Side-chain changes in an antibody Fv designed against thioredoxin

A tryptophan beside the active-site cysteines is the most distinctive residue of the thioredoxin surface covered by this antibody Fv. All structures here are computed, and every statement about binding rests on a prediction of the interface rather than a measurement.

Target sequence: MSVINVDDKSFNEKILNSKEPVLCDFWAEWCGPCKQIAPILKELAEEYSEKIKIAKINIDENPEIPSKYGIMSIPTLILFNKGQMVGTQIGLLEKSFLASWIDENI

Starting design: VH: EVQLVESGGGLVQPGGSLRLSCAASGFTLNNDIMNWVRQAPGKGLEWVSWIDLFNGDIYYADSVKGRFTISRDNAKNSLSLQMNSLRDEDTAVYYCARDGDPTSFYGMGVWGQGTTVTVSS VL: DIQMTQSPSSVSASVGDRVTITCRASQGIKKVLAWYQQKPGKAPKFLIYAASRLLSGVPSRFSGSGSGTDFTLTISSLQPEDFATYYCLQLYSDPLTFGGGTKVEIK

HC and LC denote the binder's heavy and light chains, with numbering sequential along each. In the starting model, the tryptophan, target Trp30, lies among HC Tyr106 and LC Val32, Tyr49, Ala50 and Arg53. The first and second HC loops gather around target Gln36, on a nearby helix. Each design is compared with the baseline, the best design up to that point.

Design 1. The change of HC Tyr106 to Leu improves predicted binding. Either residue, in CDR-H3, forms a main-chain hydrogen bond with target Trp30 and rests against target Trp30 and Gly32. With leucine, HC Ser104 gains a main-chain bond to target Gly32, suggesting that the smaller side chain lets the loop settle against the start of the helix. The change is carried forward.

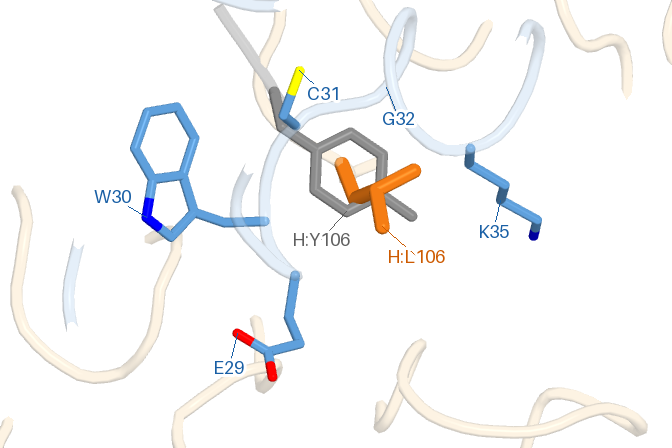
HC Tyr106 (gray) to Leu (orange), with target Trp30, Gly32 and Lys35 in blue. Dashes in these pictures mark polar contacts in a single prediction; the discussion ignores those that don't recur across predictions.

Design 2. The LC Lys30 to Arg variant is predicted to bind far worse. The CDR-L1 lysine forms salt bridges with target Glu29 and Glu61, whereas the variant cannot be placed reliably. Arginine keeps the charge, so its longer, broader side chain may fit poorly between these acidic loop residues.

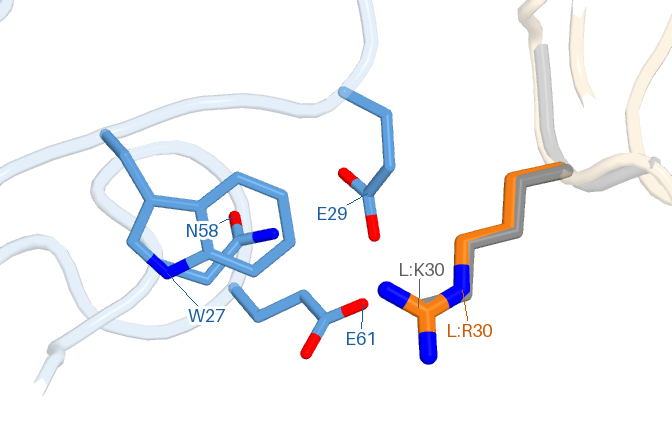
LC Lys30 to Arg, overlaid on the baseline pose near target Glu29 and Glu61.

Design 3. With HC Phe54 to Leu, HC Asn55 to Leu and HC Ser104 to Gln, modelled binding weakens sharply. In the baseline, the phenylalanine touches target Gln36, Ile40, Leu92, Leu93 and Glu94, while the asparagine and serine hydrogen-bond to the target backbone at Gln36 and Gly32, respectively. No dependable complex emerges, and the loss cannot be assigned to any single change.

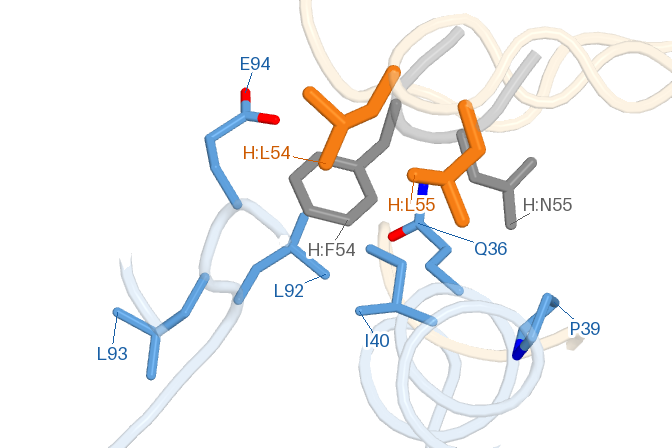
HC Phe54 to Leu and HC Asn55 to Leu, overlaid on the baseline pose near target Gln36, Ile40 and Leu92.

Design 4. With HC Asn55 to Leu alone, the binder is expected to hold the target about as tightly. The hydrogen bond to the backbone of target Gln36 gives way to packing against that residue. HC Leu106 also reaches target Lys35, and LC Arg53 pairs with target Asp60, perhaps offsetting the lost bond. The baseline is kept, and the loss in design 3 probably involves its other changes.

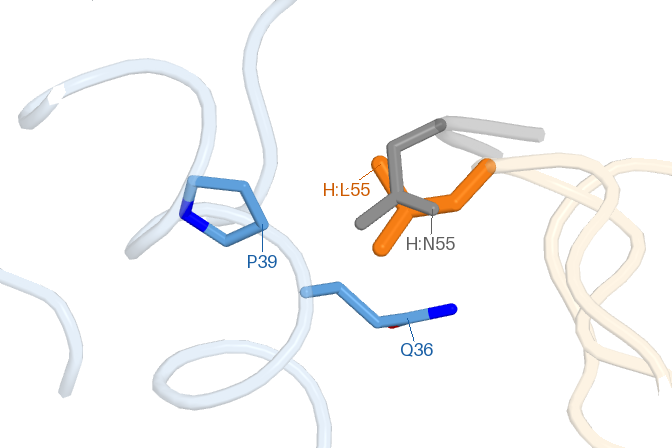
HC Asn55 to Leu beside target Gln36 and Pro39.

Design 5. For the HC Phe54 to His variant, computed affinity falls far below the baseline. The phenyl ring in CDR-H2 spans a patch that includes target Ile40, Leu92 and Leu93, and the histidine variant has no trustworthy placement. Taken with design 3, this suggests that the patch needs a ring that is both large and nonpolar.

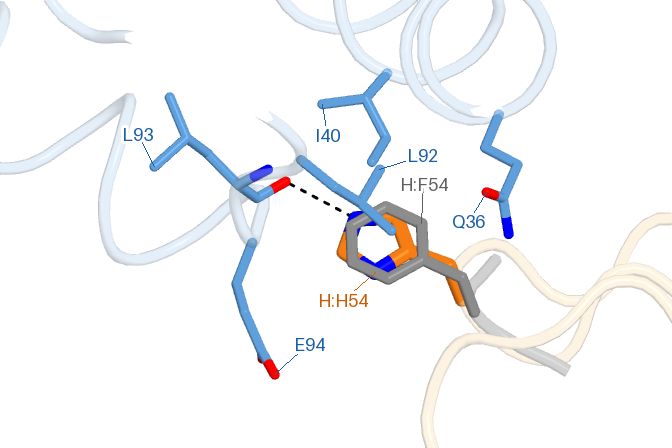
HC Phe54 to His among target Gln36, Ile40, Leu92, Leu93 and Glu94.

Design 6. In the LC Ala50 to Gln variant, the predicted interaction is greatly weakened. The CDR-L2 alanine sits directly against target Trp30, where a longer, polar side chain may lack room. The variant's position is too uncertain to confirm this.

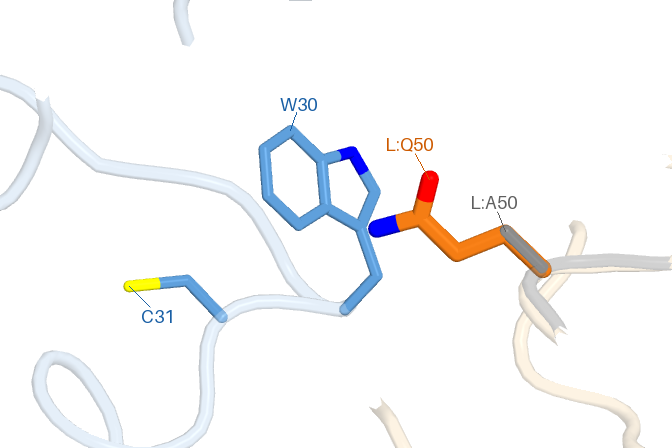
LC Ala50 to Gln, overlaid on the baseline pose beside target Trp30 and Cys31.

Design 7. The result of HC Asp32 to Pro, LC Val32 to Leu and LC Asp94 to Ser is a steep decline in predicted binding. The valine lies against target Glu29, while the HC and LC aspartates only graze target Gln36 and Lys35, respectively. The variant yields no reliable complex, so contacts do not identify the cause.

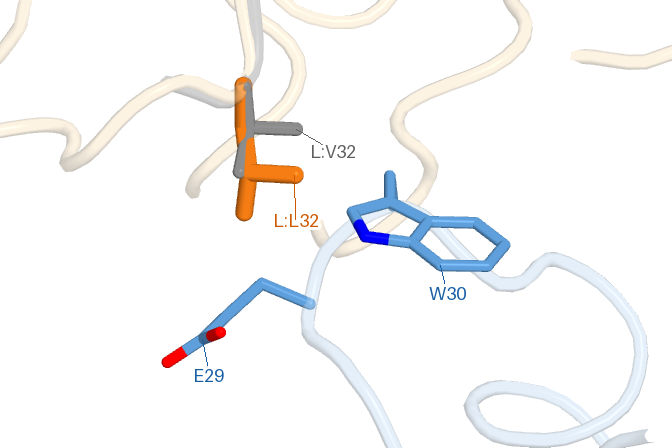
LC Val32 to Leu, overlaid on the baseline pose beside target Glu29 and Trp30.

Design 8. The variant with HC Asn31 to Lys, HC Asp32 to Pro and LC Tyr92 to Leu is predicted to bind better. Lysine keeps the asparagine's backbone hydrogen bond to target Gln36 and its contact with target Leu92, and proline remains peripheral. LC Leu92 rests against target Glu29, which the tyrosine only brushes. Closer packing or a stiffer CDR-H1 could contribute, but neither is isolated. All three changes enter the baseline.

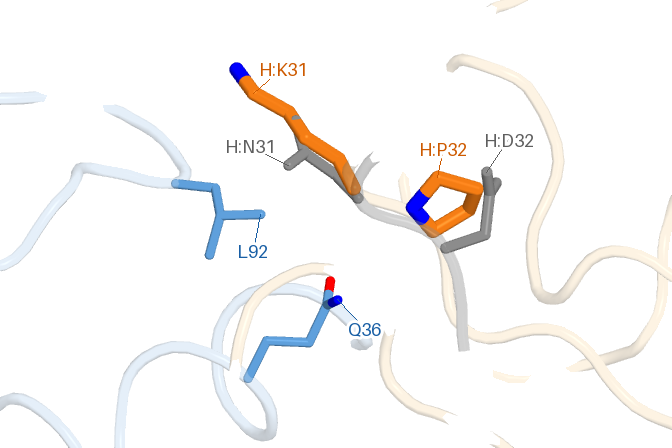
HC Asn31 to Lys and HC Asp32 to Pro near target Gln36 and Leu92.

Design 9. With HC Trp50 to Tyr, modelled binding improves. The CDR-H2 tryptophan leans on target Lys35, whereas tyrosine, whose hydroxyl suits a charged amine, hydrogen-bonds to it. LC Asp94 gains a salt bridge to the same lysine, and HC Asp101 gains a backbone hydrogen bond to target Gln36 and contact with target Leu92. These gains appear to outweigh the lost contact between HC Ser104 and target Pro33. The change is carried forward.

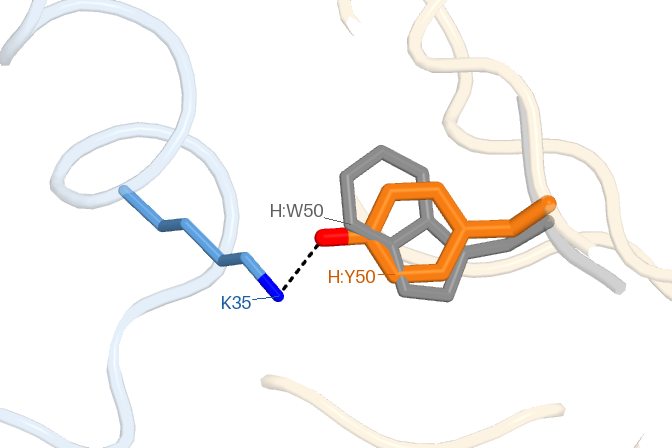
HC Trp50 to Tyr beside target Lys35.

Design 10. With HC Leu106 to Ile, the binder is expected to bind much less tightly. Leucine fits against target Trp30, Gly32 and Lys35, but its isomer gives no convincing complex. Branching next to the backbone may disturb the main-chain bond to target Trp30.

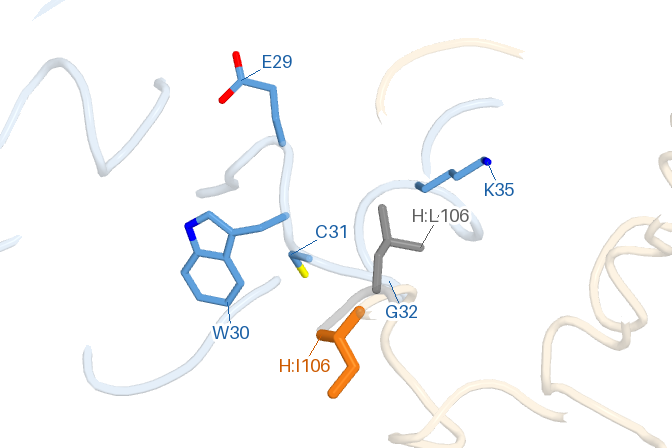
HC Leu106 to Ile, overlaid on the baseline pose near target Trp30, Gly32 and Lys35.

Design 11. For the variant with HC Asp52 to Gly, HC Thr103 to Ser and HC Phe105 to Tyr, computed affinity falls steeply. In the baseline, the aspartate hydrogen-bonds to target Gln36, the threonine skims target Pro33, and the phenylalanine meets target Trp30. Losing the aspartate's bond is a plausible cost, but the changes are not separated and the variant cannot be positioned with confidence.

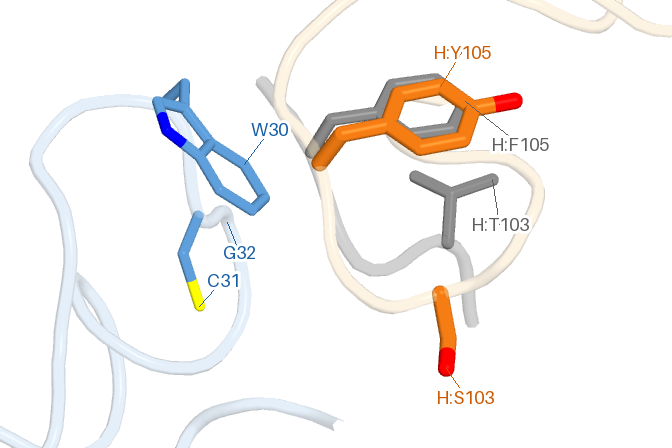
HC Phe105 to Tyr and HC Thr103 to Ser near target Trp30, Cys31 and Gly32.

Design 12. In the HC Leu106 to Met variant, the predicted interaction is much weaker. Methionine retains leucine's contacts and adds target Cys31, yet HC Asp101 loses its hold on target Gln36 and Leu92. The longer side chain may shift CDR-H3, gaining contact locally at the expense of the rest of the loop.

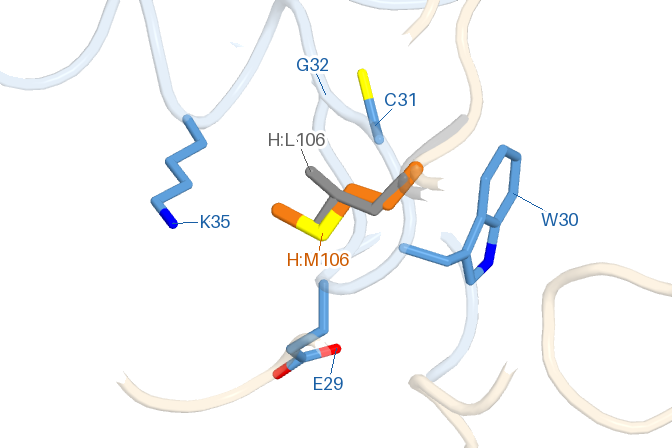
HC Leu106 to Met among target Trp30, Cys31, Gly32 and Lys35.

Design 13. The combination of HC Asn55 to Leu, HC Leu106 to Ser and LC Leu92 to Lys worsens predicted binding. HC Leu55 trades a hydrogen bond for packing against target Gln36 and Pro39, and LC Lys92 only grazes target Glu29 and Lys35. Serine keeps the bond to target Trp30 and adds one to the backbone of target Gly32, but lacks leucine's packing. The HC Asp101 contacts and HC Ser104 bond also disappear. New contacts from HC Lys31 and LC Tyr49 apparently do not compensate, though no single change can be blamed.

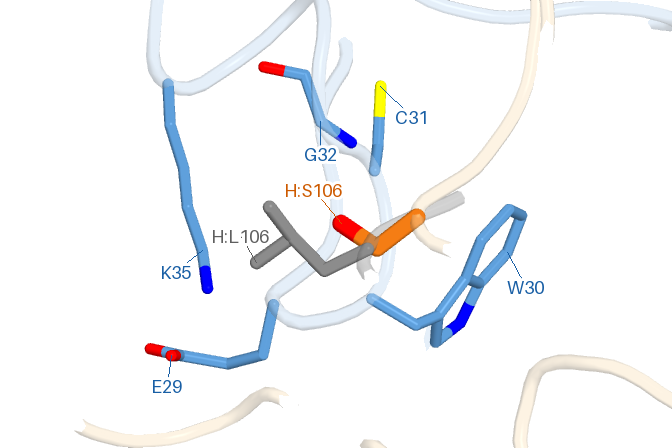
HC Leu106 to Ser near target Trp30, Gly32 and Lys35.

Design 14. The variant with HC Ile33 to His, HC Phe105 to Tyr and LC Leu92 to Arg is predicted to bind far worse. Histidine and tyrosine preserve contact with target Gln36 and Trp30, respectively. Arginine forms a salt bridge with target Glu29 but brings positive charge close to target Lys35, whose bridge to LC Asp94 is lost, as are the HC Asp101 contacts. Repulsion may contribute, although the arginine is not tested alone.

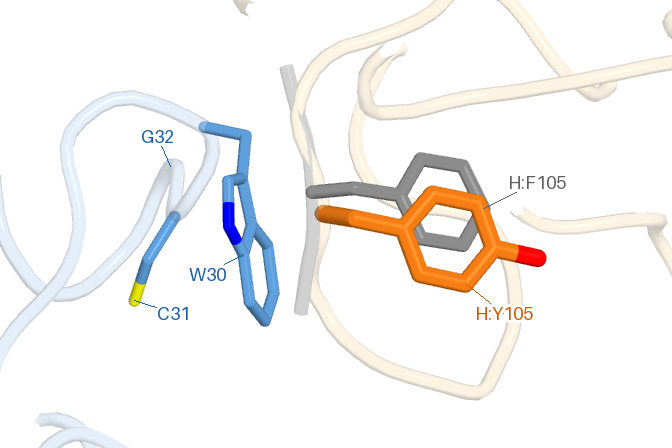
HC Phe105 to Tyr beside target Trp30, Cys31 and Gly32.

Design 15. With HC Asp101 to Tyr, modelled binding weakens. The aspartate makes a backbone hydrogen bond to target Gln36 and touches target Leu92, whereas tyrosine makes no consistent target contact. The bulky ring probably keeps this part of CDR-H3 from seating.

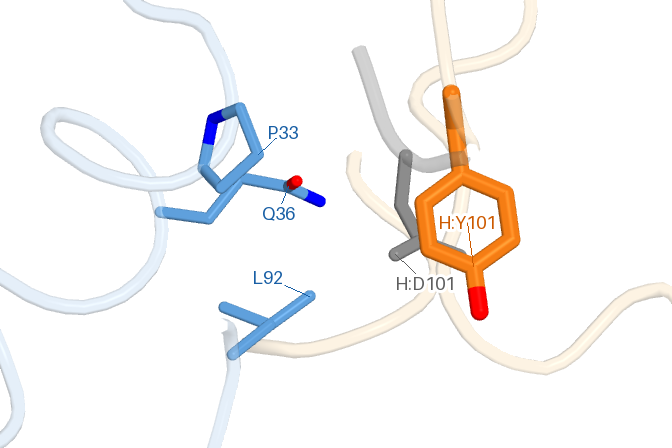
HC Asp101 to Tyr near target Pro33, Gln36 and Leu92.

Design 9 is the best overall, carrying HC Asn31 to Lys, HC Asp32 to Pro, HC Trp50 to Tyr, HC Tyr106 to Leu and LC Tyr92 to Leu. It is predicted to bind far better than the starting design, with moderate confidence in the modelled interface.

Final design: VH: EVQLVESGGGLVQPGGSLRLSCAASGFTLNKPIMNWVRQAPGKGLEWVSYIDLFNGDIYYADSVKGRFTISRDNAKNSLSLQMNSLRDEDTAVYYCARDGDPTSFLGMGVWGQGTTVTVSS VL: DIQMTQSPSSVSASVGDRVTITCRASQGIKKVLAWYQQKPGKAPKFLIYAASRLLSGVPSRFSGSGSGTDFTLTISSLQPEDFATYYCLQLLSDPLTFGGGTKVEIK

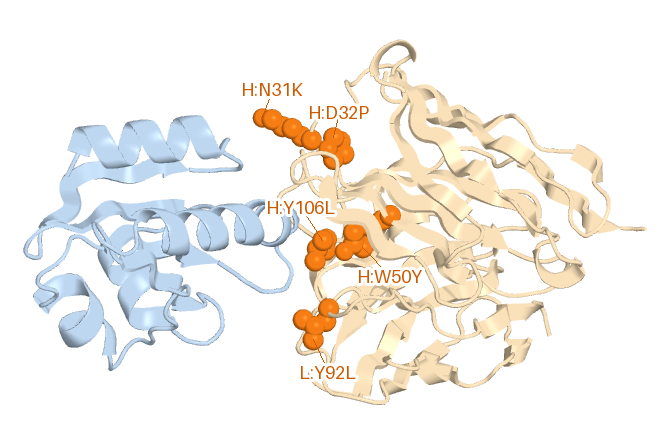
The final complex, with the target in pale blue, the binder in pale orange and side chains that differ from the start as orange spheres.

Around target Trp30, the predictions favor a close fit from leucine at HC 106 and a small alanine at LC 50, with the CDR-H3 backbone bonded to target Trp30 and Gly32. Near target Gln36 and Leu92, they favor a nonpolar phenyl ring at HC 54 and a compact aspartate at HC 101, while HC 55 tolerates asparagine or leucine. Charged target residues are best met by lysine at LC 30 for Glu29 and Glu61, and by tyrosine at HC 50, alongside LC Asp94, for Lys35. The predictions argue against added bulk at LC 50 or HC 101 and, less certainly, positive charge near target Lys35. They also disfavor seemingly conservative changes where shape appears to matter, namely arginine at LC 30 and isoleucine or methionine at HC 106.